# How a β-sheet minibinder fits a winged helix-turn-helix regulator

The starting design is a 94-residue minibinder that lays a β-sheet against one helix of its target, a winged helix-turn-helix transcriptional regulator from unclassified Candidatus Naiadarchaeales. All structures here are modelled, and each mutation's effect is inferred from a computed assessment of the interface, with nothing measured.

Target: MKASELLEIIGDKYSAEILRVLHRRELNAIDIIRNTKIPPGVVYRKIHTLKNAGLIEIAGRPLTSANKRIWVFKSTIKASHIYYDGAKLKITIEKISGQKLSFED

Starting binder: DAFVPLDGDDALVLHVDKDKKEFEVYIFLDGEFFKLTVPKDKKSARANLEADGEKYTFVFENDGDIIILILTDEKGKKTTAVITLDDDGKLTLN

In silico complex, binder last:
């Protein structure tokens, strides 16, 4: 993944809001919709994008009272650093796991 | 977007941007994520999916102004969503 693609993901207003609420709590998709008031289809699409980028992950799949498993998400991000000098774009992600990733265009 | 809620957190989402030449179908089944990209000029697409040990067949059909999504489980139960695409690129679930 290019640094510019990661910047577009993090810079998307809906994805940023989803990441913000998941920074505070682990939530399922329905609770993300409630806490962000983003249209449901957009929430599901952004969750897919964020999960594929490794910025969120499944925290658990508890059983509901109807014996249906649901999926609860959490943020993986501890910190990020964005460097841009007009020519070079570099993004470093530190995950809560301690893993550090660096992207440079 | 056309949002098709299913049981629990399961869902289908049909997305298209007016400037893009493809549909995106997001399929959420039993904690599994699937994404299909279908060119706008393609009349049909099919995928075999597996989630939580259960097999599904997904069908996308496009008749220009009408898009049909069909999800069939291994017992043969079908879930069908009929979605209208207007001239402004707006998707409406019927």

Binder F3, A11, V13, H15, Y26, F28, F33 and K35 cover the target helix from P40 to K51. Binder D1 forms a salt bridge with target R45, while D9, D10 and D30 lie near the target's K68–W71 stretch. Mutations always refer to the binder, and each variant is built on and compared with the template, the best design so far.

## The sheet face and its loops

F3→Y + K35→E leaves predicted binding about unchanged. On strand 1, tyrosine covers target P40, G41 and Y44 just as phenylalanine does. On strand 4, glutamate replaces the lysine's packing against target H48 with a hydrogen bond. Both contacts survive in some form, but the template stays as it is.

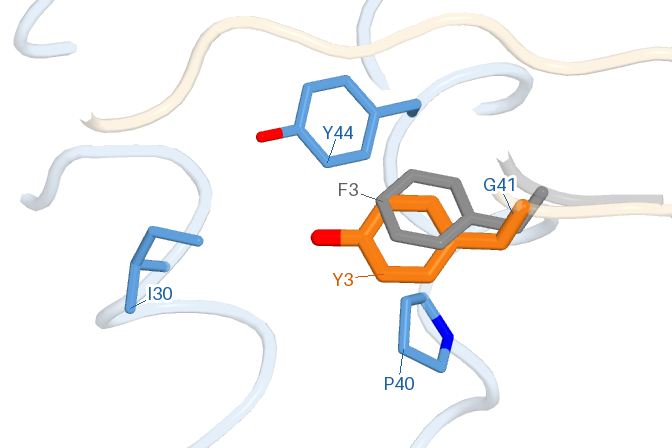
F3→Y beside target P40, G41 and Y44, with the old side chain in gray, the new one in orange and target residues in blue. In every panel, a dashed line is a polar contact in that particular model; the text follows the consensus of the predictions, so the two can differ.

D9→V + K35→T is a much poorer predicted binder, with no reliable placement on the target. In the template, loop residue D9 lies against target I30, I70 and W71, and K35 against H48. Branched, nonpolar valine may suit that loop badly, though the threonine could share the blame.

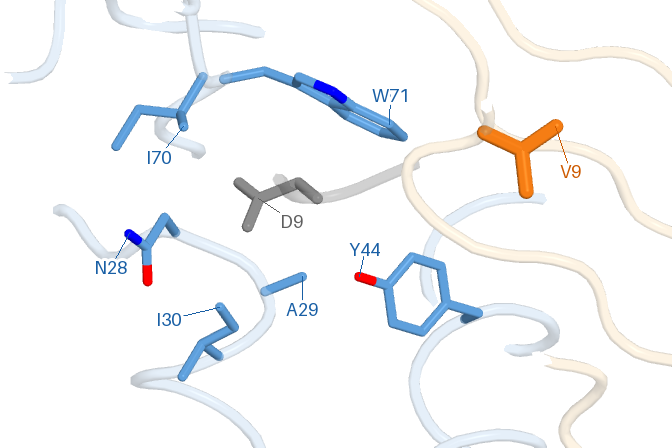
D9→V, overlaid on the earlier pose, near target I30, Y44, I70 and W71.

D1→E + Y26→H + D30→A + F33→G is predicted to be harmful. E1 keeps the salt bridge to target R45 but loses the hydrogen bond to the V42 backbone, H26 no longer reaches target H48, and A30 cannot pair with target K68. Glycine removes a ring that spans target I47, H48, K51, W71 and F73. Binder D9 gains a hydrogen bond to target N28, apparently too little to compensate.

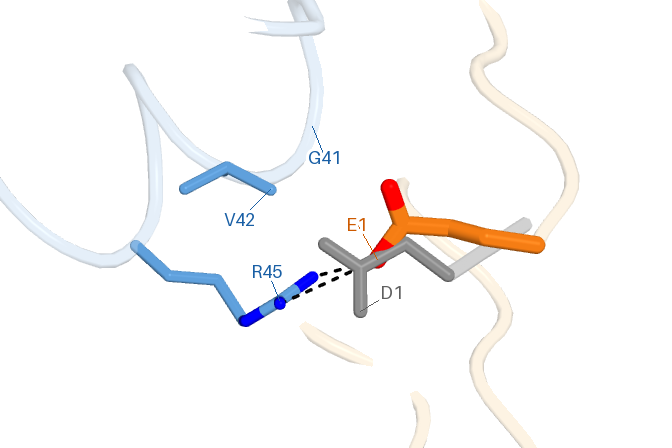
D1→E beside target G41, V42 and R45.

## The wider sheet and the rim of the interface

V16→F + A47→V + E61→K + K77→N is a better predicted binder and becomes the template. These positions, on strands 2, 5, 6 and 8, make no lasting target contact before or after. Binder D9 gains a hydrogen bond to target N28, but it does so in the previous variant too. An indirect effect on the fold is possible; the contacts do not explain the gain.

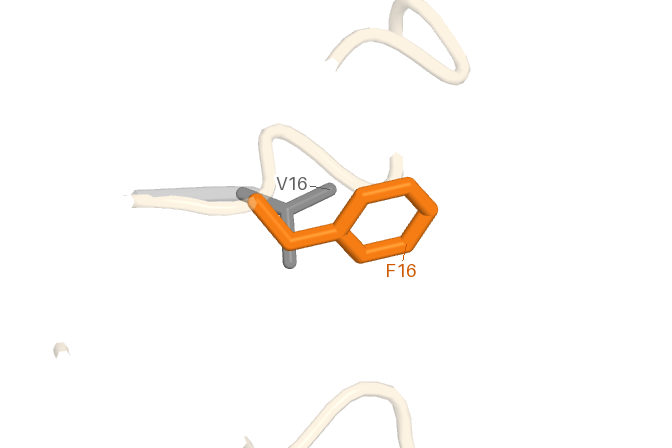
V16→F, with no target residue near enough to show.

A11→G + G31→R is expected to hurt. Glycine removes the strand 2 methyl group that rests on target Y44. The loop arginine packs on target W71 but brings its positive charge close to target R61. Lost packing and repulsion are both plausible costs.

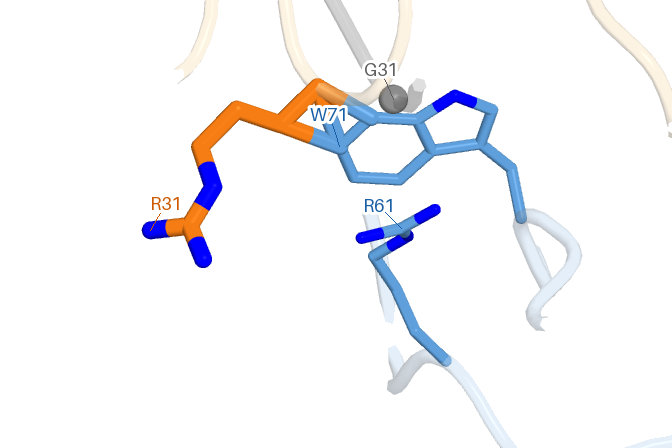
G31→R beside target R61 and W71.

With D1→T + F3→W + V13→I + D30→V, predicted binding is reduced. I13 keeps the valine's contacts, but W3 loses target G41. Threonine and valine give up the aspartates' salt bridges to target R45 and K68, which suggests that these basic residues favor acidic partners.

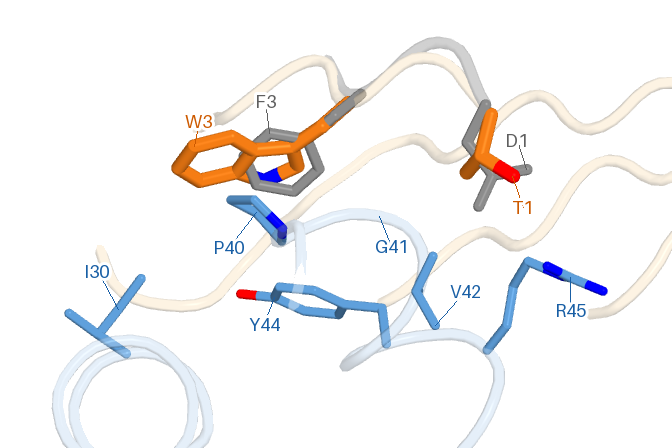
D1→T and F3→W near target P40, G41, V42, Y44 and R45.

E32→V + V82→T is predicted to be helpful, and both mutations join the template. Neither position, on strands 4 and 8, holds a steady target contact with either side chain, yet the interface shifts. Binder D9 trades target N28 for a backbone-to-backbone hydrogen bond with R69, D30 packs on target R69, and F33 exchanges target K51 for Y44. Valine favors β-strands and may steady this region, though the pair is not tested separately.

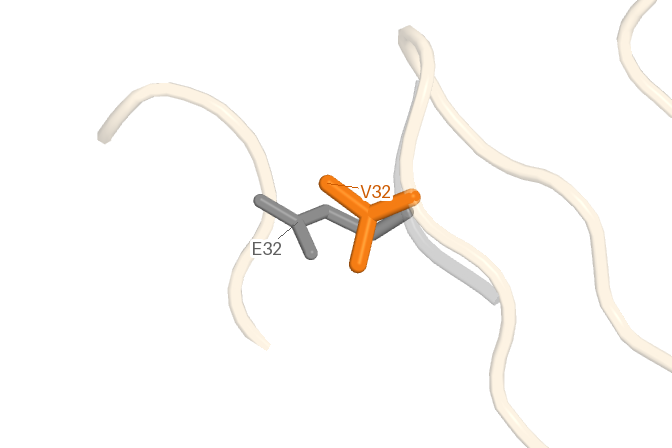
E32→V, which has no target residue close enough to draw.

## The target's R69–W71 stretch and the patch around H48

G8→W + D9→Y + Y26→F + F33→L is expected to hurt badly. Loop residue W8 reaches target A66 and K68, and F26 keeps the tyrosine's contacts. However, Y9 lies toward target N28 and I30, without the aspartate's hydrogen bonds to the R69 and W71 backbone. L33 touches target W71 but loses Y44 and I47. The new packing seems a poor exchange.

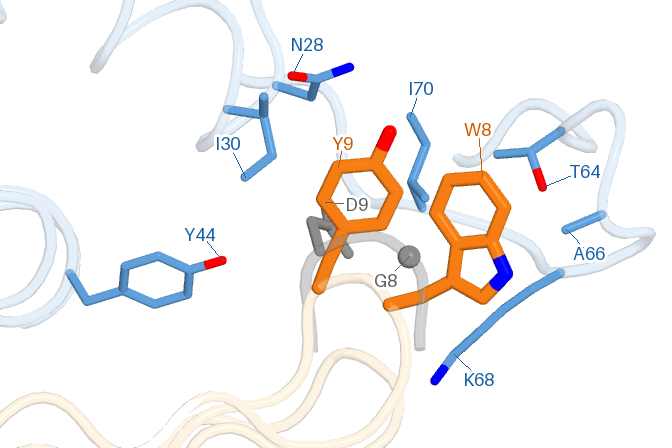
D9→Y and G8→W near target N28, I30, A66, K68 and I70.

Predicted binding is sharply reduced by Y26→Q + D30→L + F33→D + E54→I. In the template, D30 and strand 6 residue E54 both form salt bridges with target R69, and D30 hydrogen-bonds to W71. The nonpolar replacements can do none of this. Q26 keeps its neighbors, while D33 gains a salt bridge to target K51 but gives up packing on Y44 and I47.

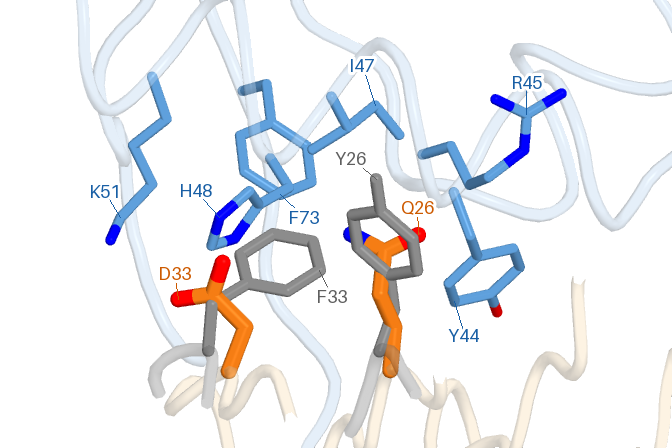
F33→D and Y26→Q near target Y44, R45, I47, H48 and K51.

D9→E + D30→N + F33→R + E54→K makes a far poorer predicted binder. E9 keeps the charge but bonds to target N28 instead of the R69 and W71 backbone, so length probably matters here. N30 and K54 forfeit both salt bridges to target R69. R33 hydrogen-bonds to target H48 and N52, but sits near the like-charged K51.

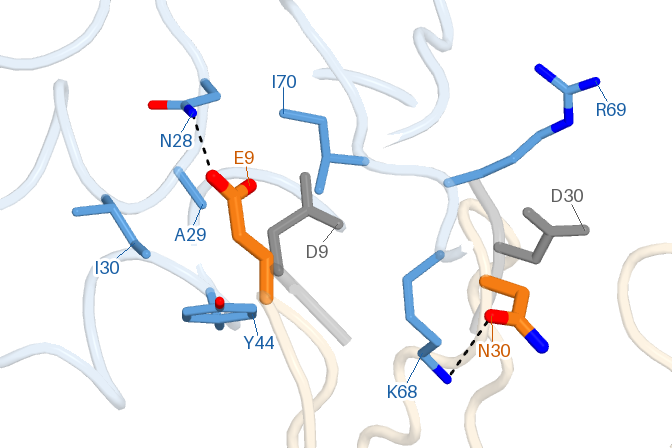
D9→E and D30→N near target N28, I30, K68, R69 and I70.

D9→Q + V13→L + D30→N + F33→Y is predicted to be very harmful, conservative as it looks. Q9 also turns to target N28, and N30 bonds to the target R69 backbone but cannot form a salt bridge. L13 and Y33 both lose target Y44, and binder F28 loses target F73. Several small misfits may be adding up.

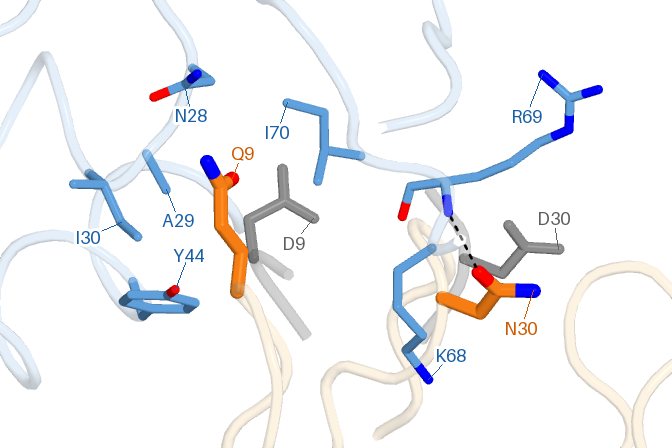
D9→Q and D30→N near target N28, I30, K68, R69 and I70.

For F3→H + V13→I + F28→E + D30→E, predicted binding is greatly reduced, and no dependable pose emerges. In the template, F3 and V13 cover target G41 and Y44, D30 pairs with R69, and strand 3 residue F28 packs on target Y44 and F73. Putting a charge in that aromatic pocket is one likely cost.

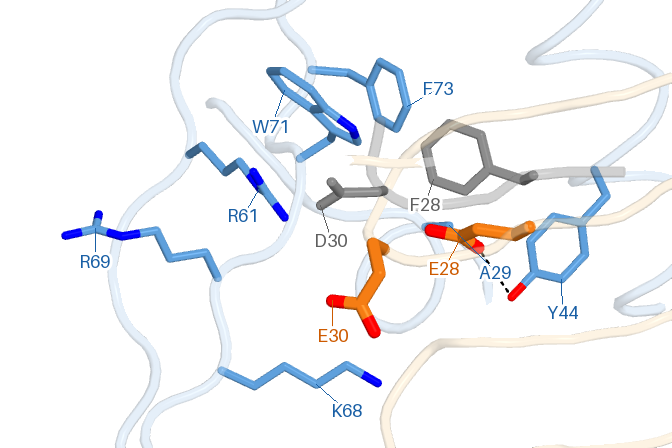
D30→E and F28→E near target Y44, R69, W71 and F73.

## Along the target helix and the neighboring loops

H15→E + F33→S + K35→H + E54→L is expected to hurt considerably. E15 adds a strand 2 salt bridge to target R45, and H35 still touches target H48. But serine is too small to cover target Y44 and I47, and L54 drops its link to target R69. The new charge pair does not appear to offset these losses.

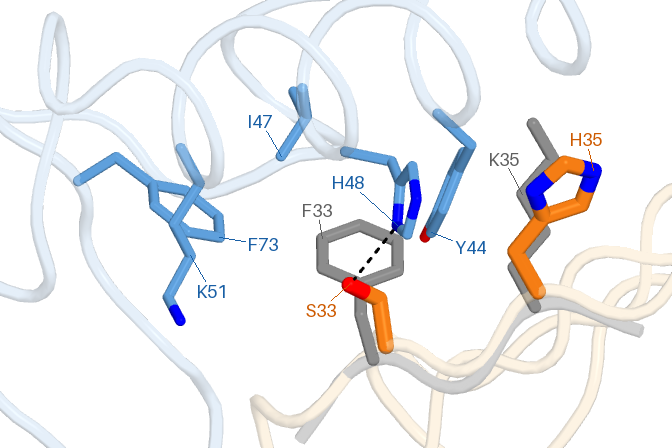
F33→S and K35→H near target Y44, I47, H48 and K51.

D7→E + V13→A + H15→W + K35→R is a poorer predicted binder. W15 and R35 keep their respective contacts with target R45 and H48, while E7 loses a marginal one with R69. The smaller A13 no longer reaches target Y44. Binder D9 and E54 also lose their bonds to target R69, suggesting that the disturbance spreads.

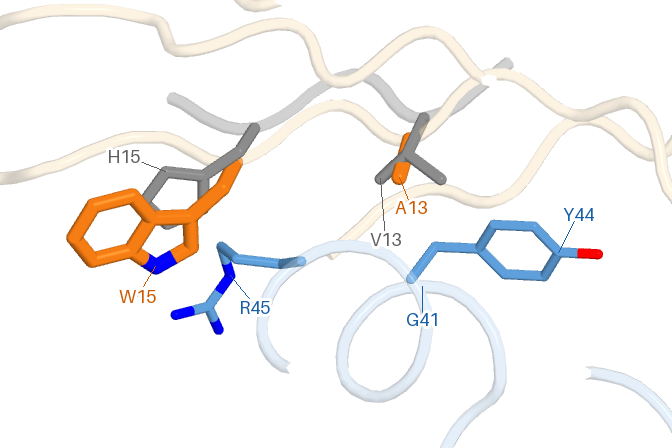
V13→A and H15→W beside target G41, Y44 and R45.

A11→L + D30→E + G31→E + E54→D is predicted to be severely harmful, leaving the pose uncertain. Leucine may crowd target Y44, and E31 adds bulk near target I58 and W71. The other two mutations keep their charge but alter their reach toward target R69. Any of these could contribute.

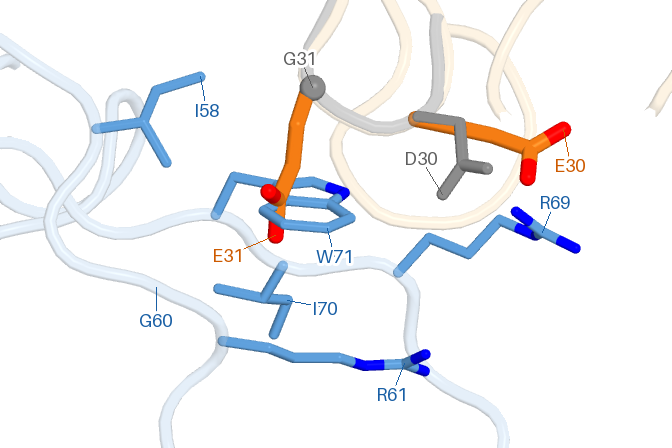
D30→E and G31→E, overlaid on the earlier pose, near target I58, R61, R69 and W71.

With G8→E + D9→M + H15→W + G31→N, predicted binding falls steeply. E8 finds target T64 and K68, N31 packs on target W71, and W15 stays on R45. M9, like the other long replacements there, lies against target N28 and I30 without bonding to the R69 and W71 backbone. Again, added packing seems unable to replace those bonds.

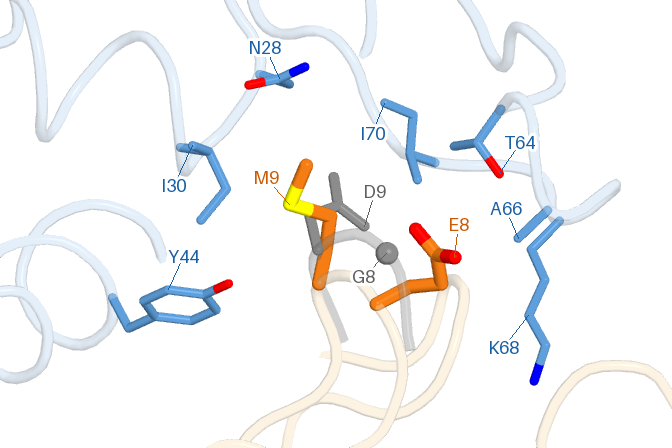
D9→M and G8→E near target N28, I30, T64, K68 and I70.

D1→I + F33→Y is a much poorer predicted binder, and its position on the target is unresolved. Isoleucine cannot reproduce the aspartate's salt bridge to target R45, and tyrosine adds a hydroxyl to the ring that packs on target Y44, I47 and H48. Their separate costs are unknown.

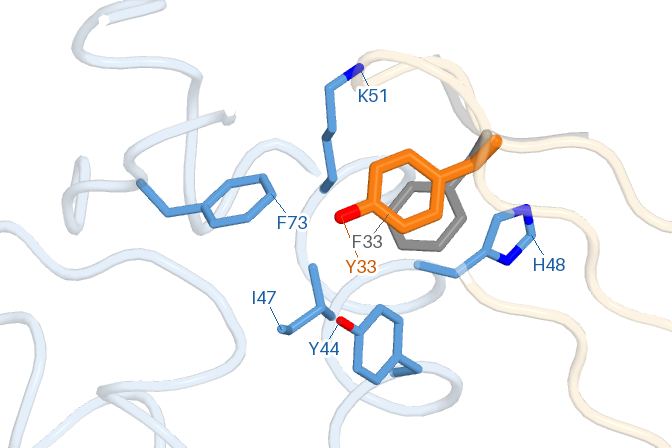
F33→Y near target Y44, I47, H48 and F73.

D10→E + A11→I + F28→R + E54→R is expected to hurt greatly and also yields no trustworthy pose. Template D10 only grazes the target, so the other mutations are likelier causes. Isoleucine may crowd target Y44, R28 puts a charge by target Y44 and F73, and R54 replaces an attraction to target R69 with possible repulsion.

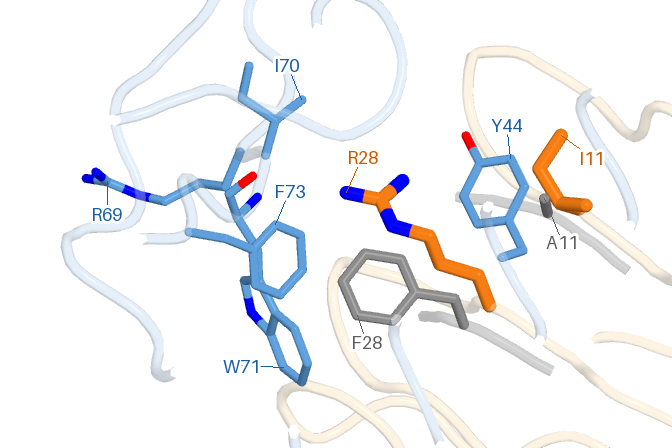
F28→R and A11→I near target Y44, R69, W71 and F73.

## What this target wants from a binder

The best design carries V16→F + E32→V + A47→V + E61→K + K77→N + V82→T. It is a far better predicted binder than the start, with a confidently modelled interface.

Final binder: DAFVPLDGDDALVLHFDKDKKEFEVYIFLDGVFFKLTVPKDKKSARVNLEADGEKYTFVFKNDGDIIILILTDEKGNKTTATITLDDDGKLTLN

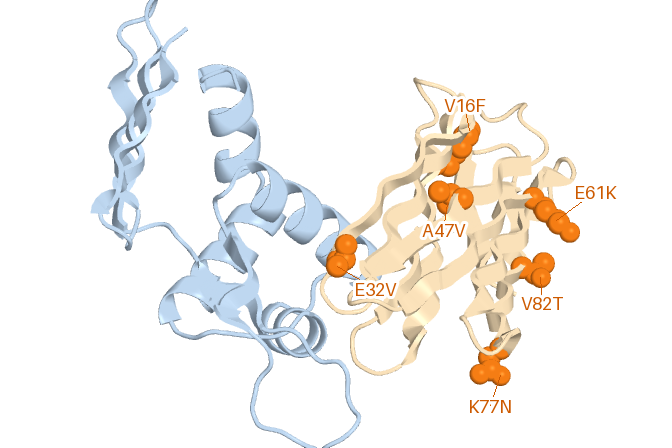
The final complex, with the target in pale blue, the binder in pale orange and the mutated side chains as orange spheres.

Both predicted gains come from positions without steady target contact, so the supporting sheet is worth exploring. Every variant combines mutations, which makes the preferences at individual positions inferences.

Against the target helix, the predictions favor aromatic packing: binder F3 on target P40, G41 and Y44, Y26 on R45 and H48, F28 on Y44 and F73, and F33 on Y44, I47 and H48. Compact A11 and V13 fill in beside target Y44, while binder H15 and K35 rest on target R45 and H48. Tyrosine at 3 and glutamate at 35 appear tolerated together.

Around this patch, they favor acids of the right length: binder D1 for target R45, D9 for the target's R69–W71 backbone, and D30 and E54 for target R69. They argue against replacing those acids, shrinking F33, putting charges at binder positions 28 or 33, changing the size of A11, or placing a positive side chain beside the target's arginines.